The target is a bacteriophage T5 Orf172 DNA-binding domain-containing protein from an unclassified Methylobacterium.

Target sequence: MSIGSTPDAGITRERRPTHVYLIARRVGVAMHAPVRIGVTDDISGEMATIQACCPFEATLIHAVRFPDGLVVANLLQGKFADHHLLRALGRGWYDMAPAEALTGLLAQLDAILALNGVSDEERLTVLNFLDAGSDAQEALRFLTSYVGADR

Starting minibinder, 68 residues: MREVTMVLYEHHKRNYELAKEVLAKIEAEEKALGSSPRIRRRKANMQRIIRNLEANMRREERQLAALQ

In silico complex, binder last:
Amino acid sequence: MSIGSTPDAGITRERRPTHVYLIARRVGVAMHAPVRIGVTDDISGEMATIQACCPFEATLIHAVRFPDGLVVANLLQGKFADHHLLRALGRGWYDMAPAEALTGLLAQLDAILALNGVSDEERLTVLNFLDAGSDAQEALRFLTSYVGADR
Amino acid sequence: MREVTMVLYEHHKRNYELAKEVLAKIEAEEKALGSSPRIRRRKANMQRIIRNLEANMRREERQLAALQ
């Protein structure tokens, strides 16, 4: 069965969580600059695509499934814009330590939840759902309510 | 690798300490107002979050020990 479609991409996309990810250069068992910041619906596929075009071994630092991962990624990329290696490595690569990038990602997530007036109990509940991955639907409904209230 | 694991550990530890504070407030509310299905659910949820954070911290401690 197919439903004829002109996609209403704006509304539909607001309800599709994505992963915000950080990828680093790997040397042996260590992680080093540079760091890539991006979004994807498929971490495994994204890693394979990046590795195929990357002149060094790439490894995942961390990924968070978040209802509007593009917003998170854009804010983080803006924060680190002075580190952008656009000329050398193309879009999305930053000259920064993996730990600094991870600290920034975690801080950005906390900031977004705080701006939406979420209680500590609610924030911990949302973060636990996001960490678990398997119950993202409940977290999505919760966060979508807060994003919608920003209208 | 060690620095990344430390960042995750501190993040989980901070949330663990906060979760313990939240649980204490729920328990105080229960003592003051009596148990209810809603209060029991909130308490159970926070206890589960605490257990998950403890597991995360234990994993990160093992990773740090293996890197030494």

The site is mostly helical. It offers hydrophobic surface at target Pro98, Ala99, Leu102, Leu106 and Leu124, acidic side chains at Asp120, Glu121 and Asp131, and hydrogen-bonding partners at Thr125 and Asn128, with Ile61 and His62 on a strand. The binder meets it with two helices.

All structures and outcomes are computed, not measured, with each effect reflecting how a prediction model scores the interface. Each candidate carries substitutions made in the incumbent, the best binder so far.

Q: What follows from phenylalanine in place of Leu18 and methionine in place of Arg42?

A: The candidate is predicted to bind worse, so the starting design remains the incumbent. On helix 1, phenylalanine lies against target Asp120 and Leu124 as leucine does. On helix 2, methionine still touches target Glu121 but, being uncharged, cannot keep arginine's salt bridge. Binder Asn52 also loses its hydrogen bond to target Asn128. Either polar loss could contribute.

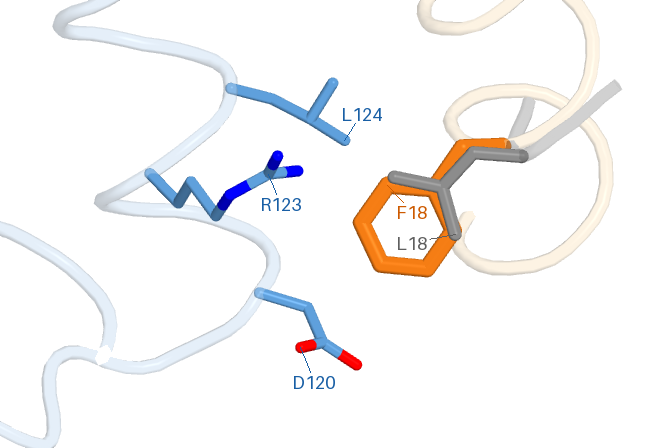
Phenylalanine in place of Leu18 near target Asp120 and Leu124, with the old side chain gray, the new one orange and target residues blue. Only one of the repeated predictions is pictured each time, with dashes for its possible hydrogen bonds; the text goes by what most predictions agree on, which may be fewer bonds.

Q: How does tryptophan in place of Met1 fare?

A: It comes out behind in the prediction. At the binder's N-terminal loop, tryptophan retains methionine's contacts with target Val29 and Met31 and adds a hydrogen bond to the Val29 backbone. The contacts do not explain the decline.

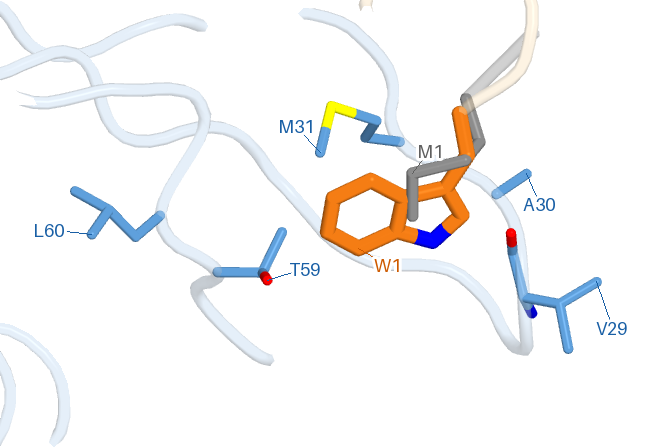
Tryptophan in place of Met1, beside target Val29, Ala30 and Met31.

Q: What about valine in place of Glu3?

A: The prediction is essentially unchanged, and the incumbent stays. Valine, early in helix 1, rests against target Ala99, which glutamate only grazes. Binder Val7 loses its own contact with that alanine, so gain and loss may cancel.

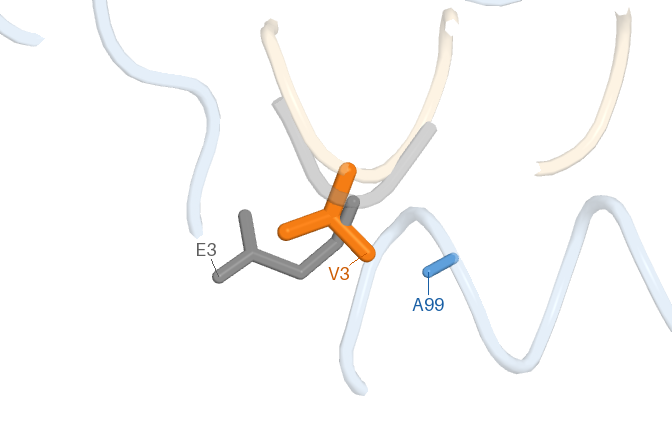
Valine in place of Glu3, with target Ala99.

Q: What happens with arginine in place of Glu3 and valine in place of Leu8?

A: The candidate is about level by the score and is not kept. Position 3 only brushes target Ala99 with either charge. Further along helix 1, the shorter valine gives up most of leucine's contact with target Leu102, at no evident cost in this pairing.

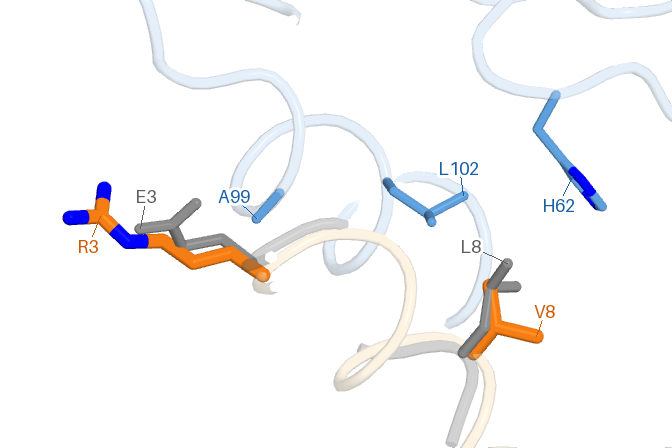
Valine in place of Leu8 and arginine in place of Glu3, with target His62, Ala99 and Leu102.

Q: What comes of leucine in place of Ala19 and asparagine in place of Arg42?

A: The modelled interface deteriorates sharply. Position 19 loses its faint touch on target Leu124, and the short, neutral asparagine loses both packing and salt bridge with target Glu121. The binder shifts, parting its Val7, Leu18 and Asn45 from target Ala99, Asp120 and Thr125, respectively. Arginine may be an anchor, although the leucine could share the blame.

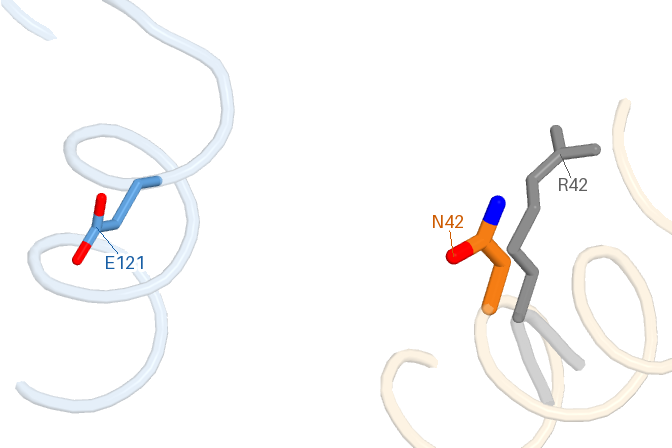
Asparagine in place of Arg42, with target Glu121.

Q: How do histidine in place of Met1 and lysine in place of Met46 perform?

A: The pair is inferior by the score. Histidine keeps target Met31 but leaves Val29. On helix 2, lysine gains a salt bridge to target Glu121 and a hydrogen bond to Thr125, while giving up methionine's contact with Leu124. The new polar bonds may not repay the lost hydrophobic packing.

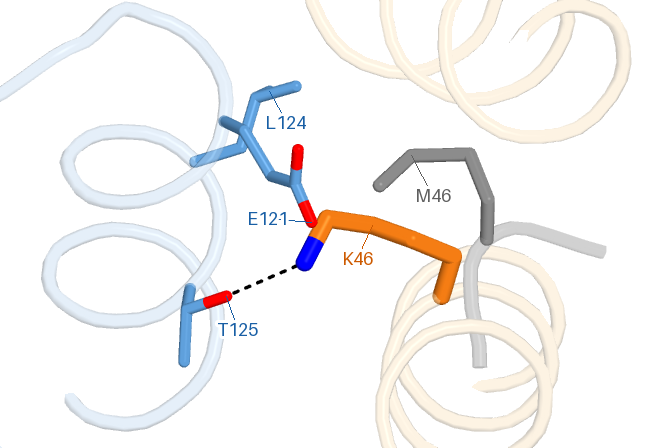
Lysine in place of Met46, among target Glu121, Leu124 and Thr125.

Q: What does tyrosine in place of Val7 do?

A: The candidate is predicted to bind far worse. Valine seats helix 1 against target Ala99 and Leu102, whereas tyrosine trades both for Thr103. This hydrophobic patch seems to suit a compact side chain much better than a large ring.

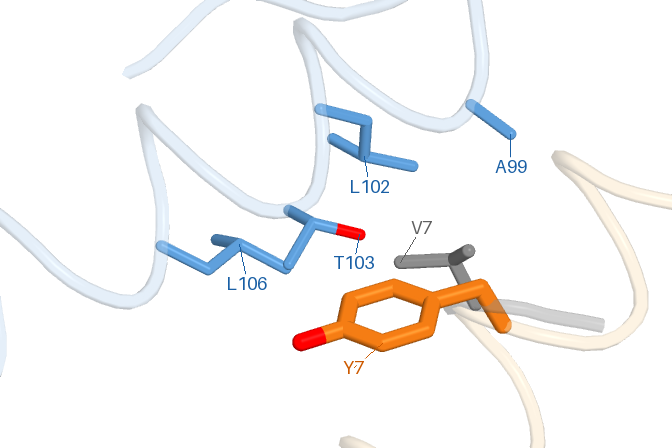
Tyrosine in place of Val7, near target Ala99, Leu102 and Thr103.

Q: And serine in place of Ala19?

A: The modelled interface holds about steady, and the substitution is dropped. The slightly larger serine turns a glancing touch between helix 1 and target Leu124 into packing, without evident benefit.

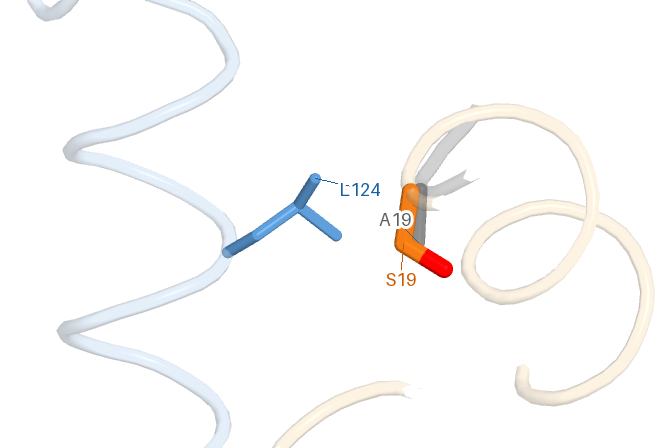
Serine in place of Ala19, beside target Leu124.

Q: What is the effect of tyrosine in place of Arg42?

A: It is inferior by the score. The neutral ring hardly reaches target Glu121, and the salt bridge disappears. As the only substitution here, it supports the inference that arginine's length and positive charge matter opposite this glutamate.

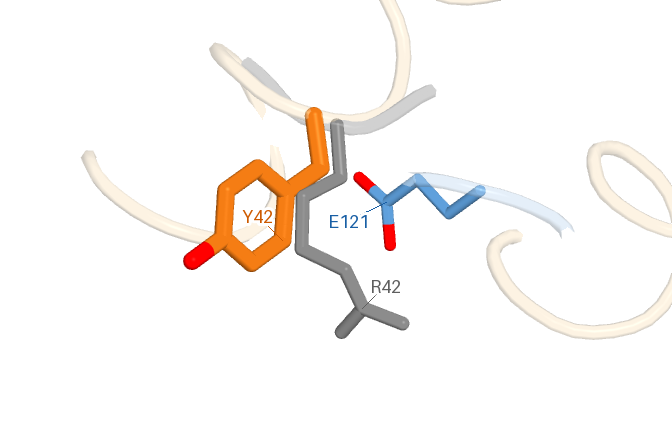
Tyrosine in place of Arg42, with target Glu121.

Q: What follows from proline in place of Val7 and leucine in place of Met46?

A: The modelled interface deteriorates. Proline, which tends to disturb helices, leaves target Ala99 and Leu102 and only skims Thr103. The new leucine keeps target Glu121 but misses Leu124, and binder Leu8 comes off target Leu102. These packing losses apparently outweigh a new hydrogen bond from binder His12 to target Asp131.

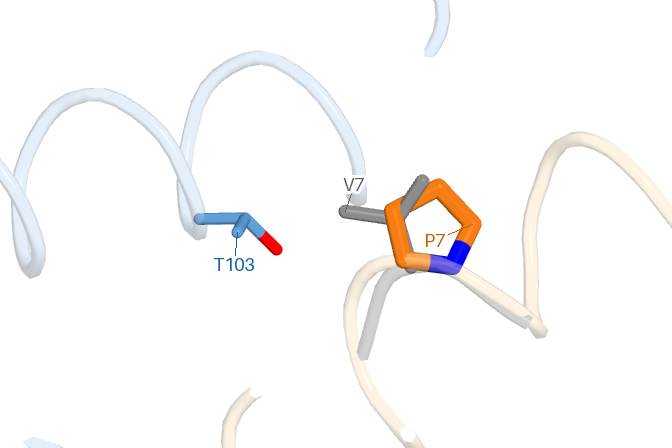
Proline in place of Val7 near target Thr103, with the old binder superimposed on the new pose.

Q: How do leucine in place of Lys20 and valine in place of Asn56 fare?

A: The candidate is predicted to bind better and becomes the incumbent. Position 20, on helix 1, makes no lasting contact with the target before or after. On helix 2, valine loses asparagine's slight touch on target Asp131. Nothing in these contacts accounts for the gain.

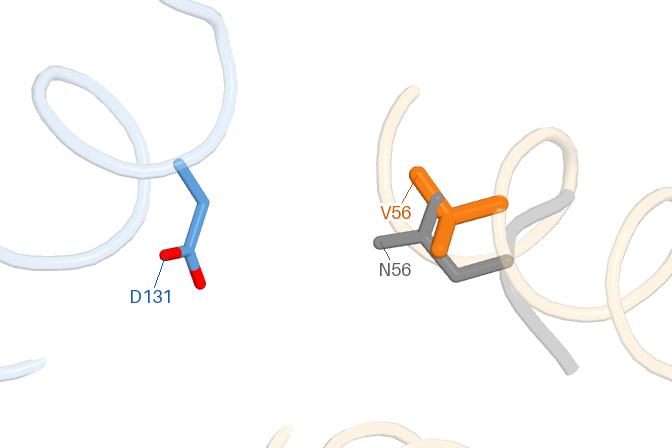
Valine in place of Asn56, with target Asp131.

Q: What does arginine in place of Val22 do?

A: It comes out behind in the prediction. Valine, on helix 1, sits against target Glu121 and Leu124, while arginine leaves both for a salt bridge with Asp120. Although binder Ile49 picks up target Leu124, valine's close fit appears to be worth more than the charge pair.

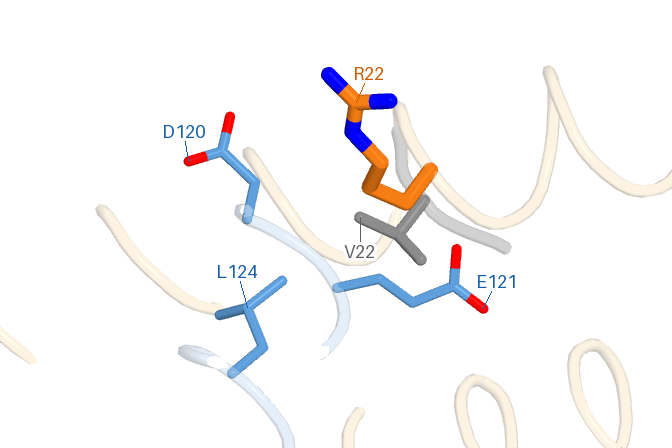
Arginine in place of Val22, near target Asp120, Glu121 and Leu124.

Q: What about tyrosine in place of Leu18 and arginine in place of Ile26?

A: The pair is predicted to bind worse. Tyrosine preserves the contacts with target Asp120 and Leu124, and binder Ile49 gains the latter. Late in helix 1, arginine forms a salt bridge with target Glu121, which isoleucine scarcely reaches, but binder Arg42 stops packing there. The arginines may be competing for one glutamate.

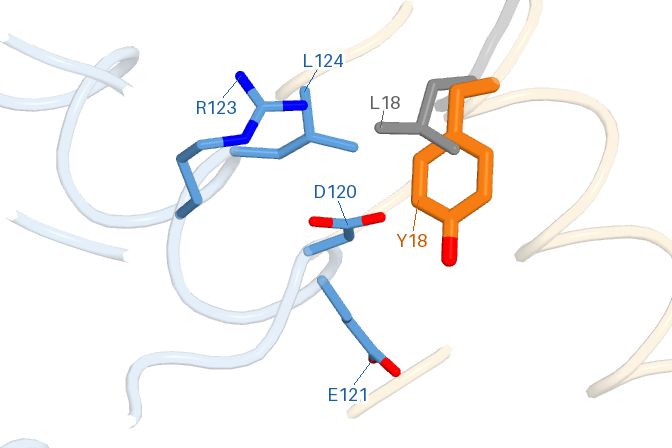
Tyrosine in place of Leu18, beside target Asp120, Glu121 and Leu124.

Q: What happens with glutamine in place of Asn15?

A: The modelled interface improves, and the substitution is carried forward. One methylene longer, glutamine keeps this helix 1 position on target Leu124, extends to Leu127 and hydrogen-bonds to Asn128. The extra reach is the likely benefit. Meanwhile, binder Ile49 gains target Leu124 and binder Val7 loses target Ala99.

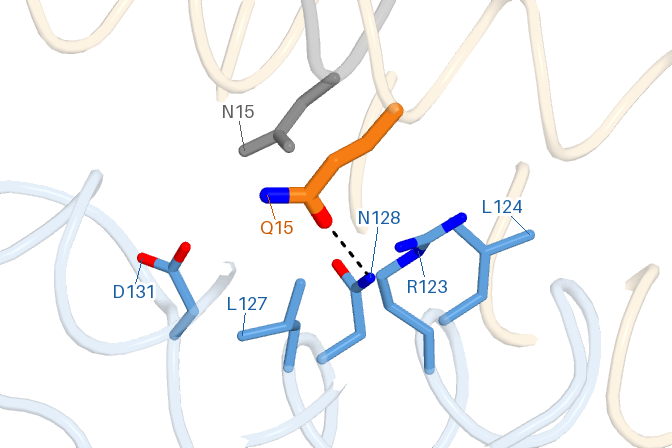
Glutamine in place of Asn15, among target Leu124, Leu127 and Asn128.

Q: What comes of asparagine in place of Leu53 and tyrosine in place of Val56?

A: The candidate roughly ties in the prediction, so neither helix 2 substitution is kept. Position 53 still only grazes target Asn128, while tyrosine reaches Asp131 as valine does not. Binder Val7, Ala19 and Asn45 gain packing on target Ala99, Leu124 and Phe142, respectively. Perhaps offsetting this, binder Leu8 and Val22 leave target His62 and Asp120, and binder Gln15 loses its hydrogen bond to target Asn128.

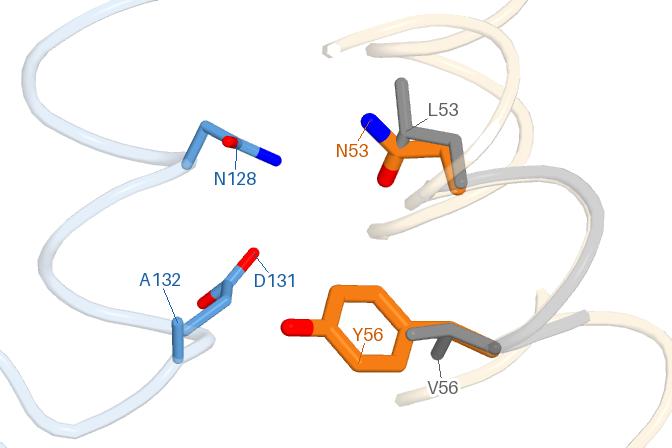
Tyrosine in place of Val56 and asparagine in place of Leu53 near target Asn128 and Asp131, with the old binder overlaid on the new pose.

Q: How do phenylalanine in place of Val4 and tryptophan in place of Ile26 perform?

A: They come out far behind in the prediction. Phenylalanine keeps target Ile61 and Pro98 and exchanges Ala99 for Leu102. Tryptophan turns a marginal contact with target Glu121 into packing, but binder Val22 loses target Asp120, Glu121 and Leu124. One or both bulky rings may prop helix 1 away from the surface.

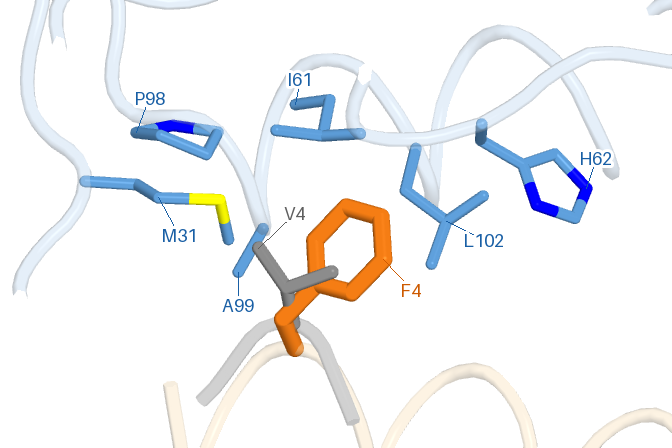
Phenylalanine in place of Val4, with target Ile61, Pro98, Ala99 and Leu102.

Q: What follows from tyrosine in place of Leu8, lysine in place of Leu18 and tyrosine in place of Val56?

A: The candidate is superior by the score and becomes the incumbent. Binder Tyr8 retains packing on target His62 and Leu102 and adds hydrogen bonds to His62 and the Ile61 backbone. Lysine keeps leucine's contacts with target Asp120 and Leu124 while forming a salt bridge to Asp120. Binder Tyr56 newly rests on target Asp131.

The pose shifts as well. Binder Val7 gains target Ala99 and Thr103, binder Gln15 moves its hydrogen bond from target Asn128 to Asp131, and binder Val4 and Val22 release target Ile61 and Asp120. Adding polar bonds while retaining packing plausibly helps, but no single substitution can be credited.

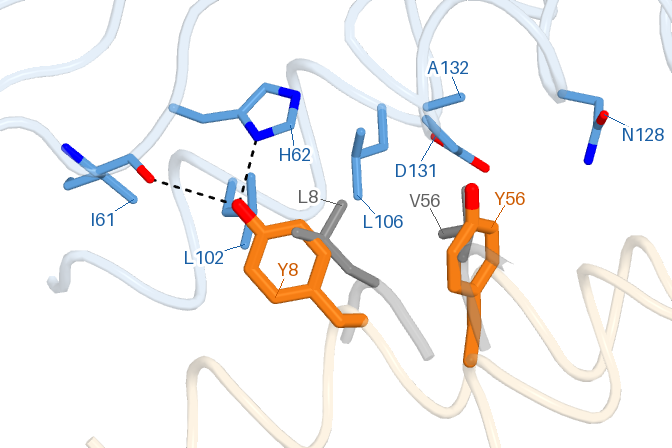
Tyrosines in place of Leu8 and Val56, with target Ile61, His62, Leu102 and Asp131.

Q: What is the effect of tyrosine in place of Asn45?

A: It is predicted to bind worse and is discarded. On helix 2, the ring touches target Thr125 and Phe142 but replaces asparagine's hydrogen bond to Thr125 with one to Asn128, where binder Arg48 loses its own. This rearrangement may cost more than is gained from binder Val22 touching target Asp120 and binder Arg38 hydrogen-bonding to the target Val147 backbone.

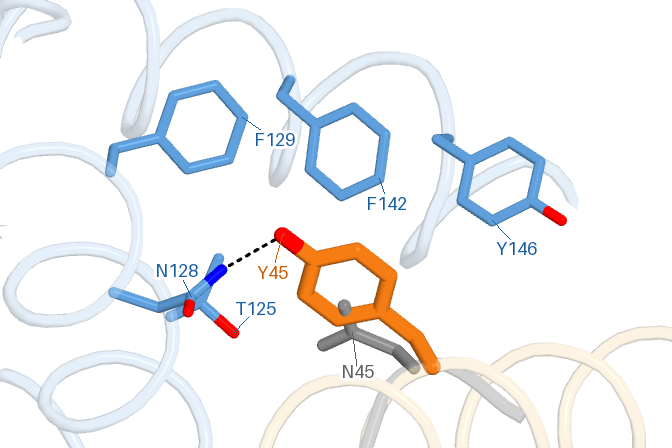
Tyrosine in place of Asn45, near target Thr125, Asn128 and Phe142.

The best design overall is predicted to bind far better than the start, with a confidently modelled interface. Its new residues are Tyr8, Gln15, Lys18, Leu20 and Tyr56.

Final sequence: MREVTMVYYEHHKRQYEKALEVLAKIEAEEKALGSSPRIRRRKANMQRIIRNLEAYMRREERQLAALQ

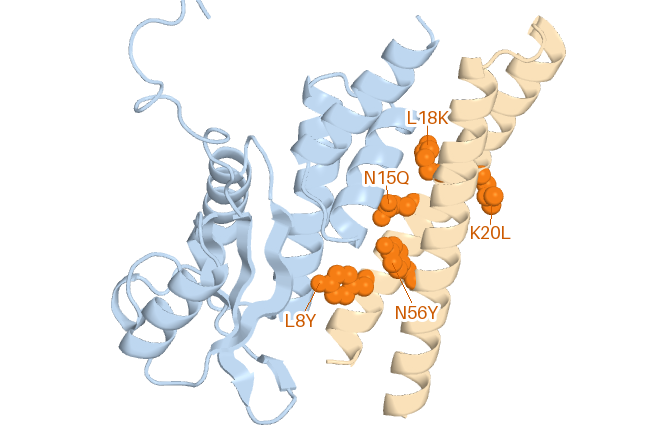
The final complex, with the target pale blue, the binder pale orange and side chains that differ from the start as orange spheres.

Along binder helix 1, the predictions favor compact hydrophobic side chains at positions 4, 7 and 22, facing target Pro98, Leu102 and Leu124, respectively. Between them, they favor residues that combine packing with polar bonds. Glutamine at 15 helps on its own, while tyrosine at 8, facing target His62, and lysine at 18, facing target Asp120, have support only together with tyrosine at 56.

On helix 2, the predictions favor arginine at 42 paired with target Glu121, a small hydrogen-bonding residue at 45 for target Thr125, and probably methionine at 46 to cover target Leu124. They weigh against removing the charge at 42, placing tyrosine at 7 or 45, putting large rings at both 4 and 26, and gaining a salt bridge at the expense of packing on target Leu124.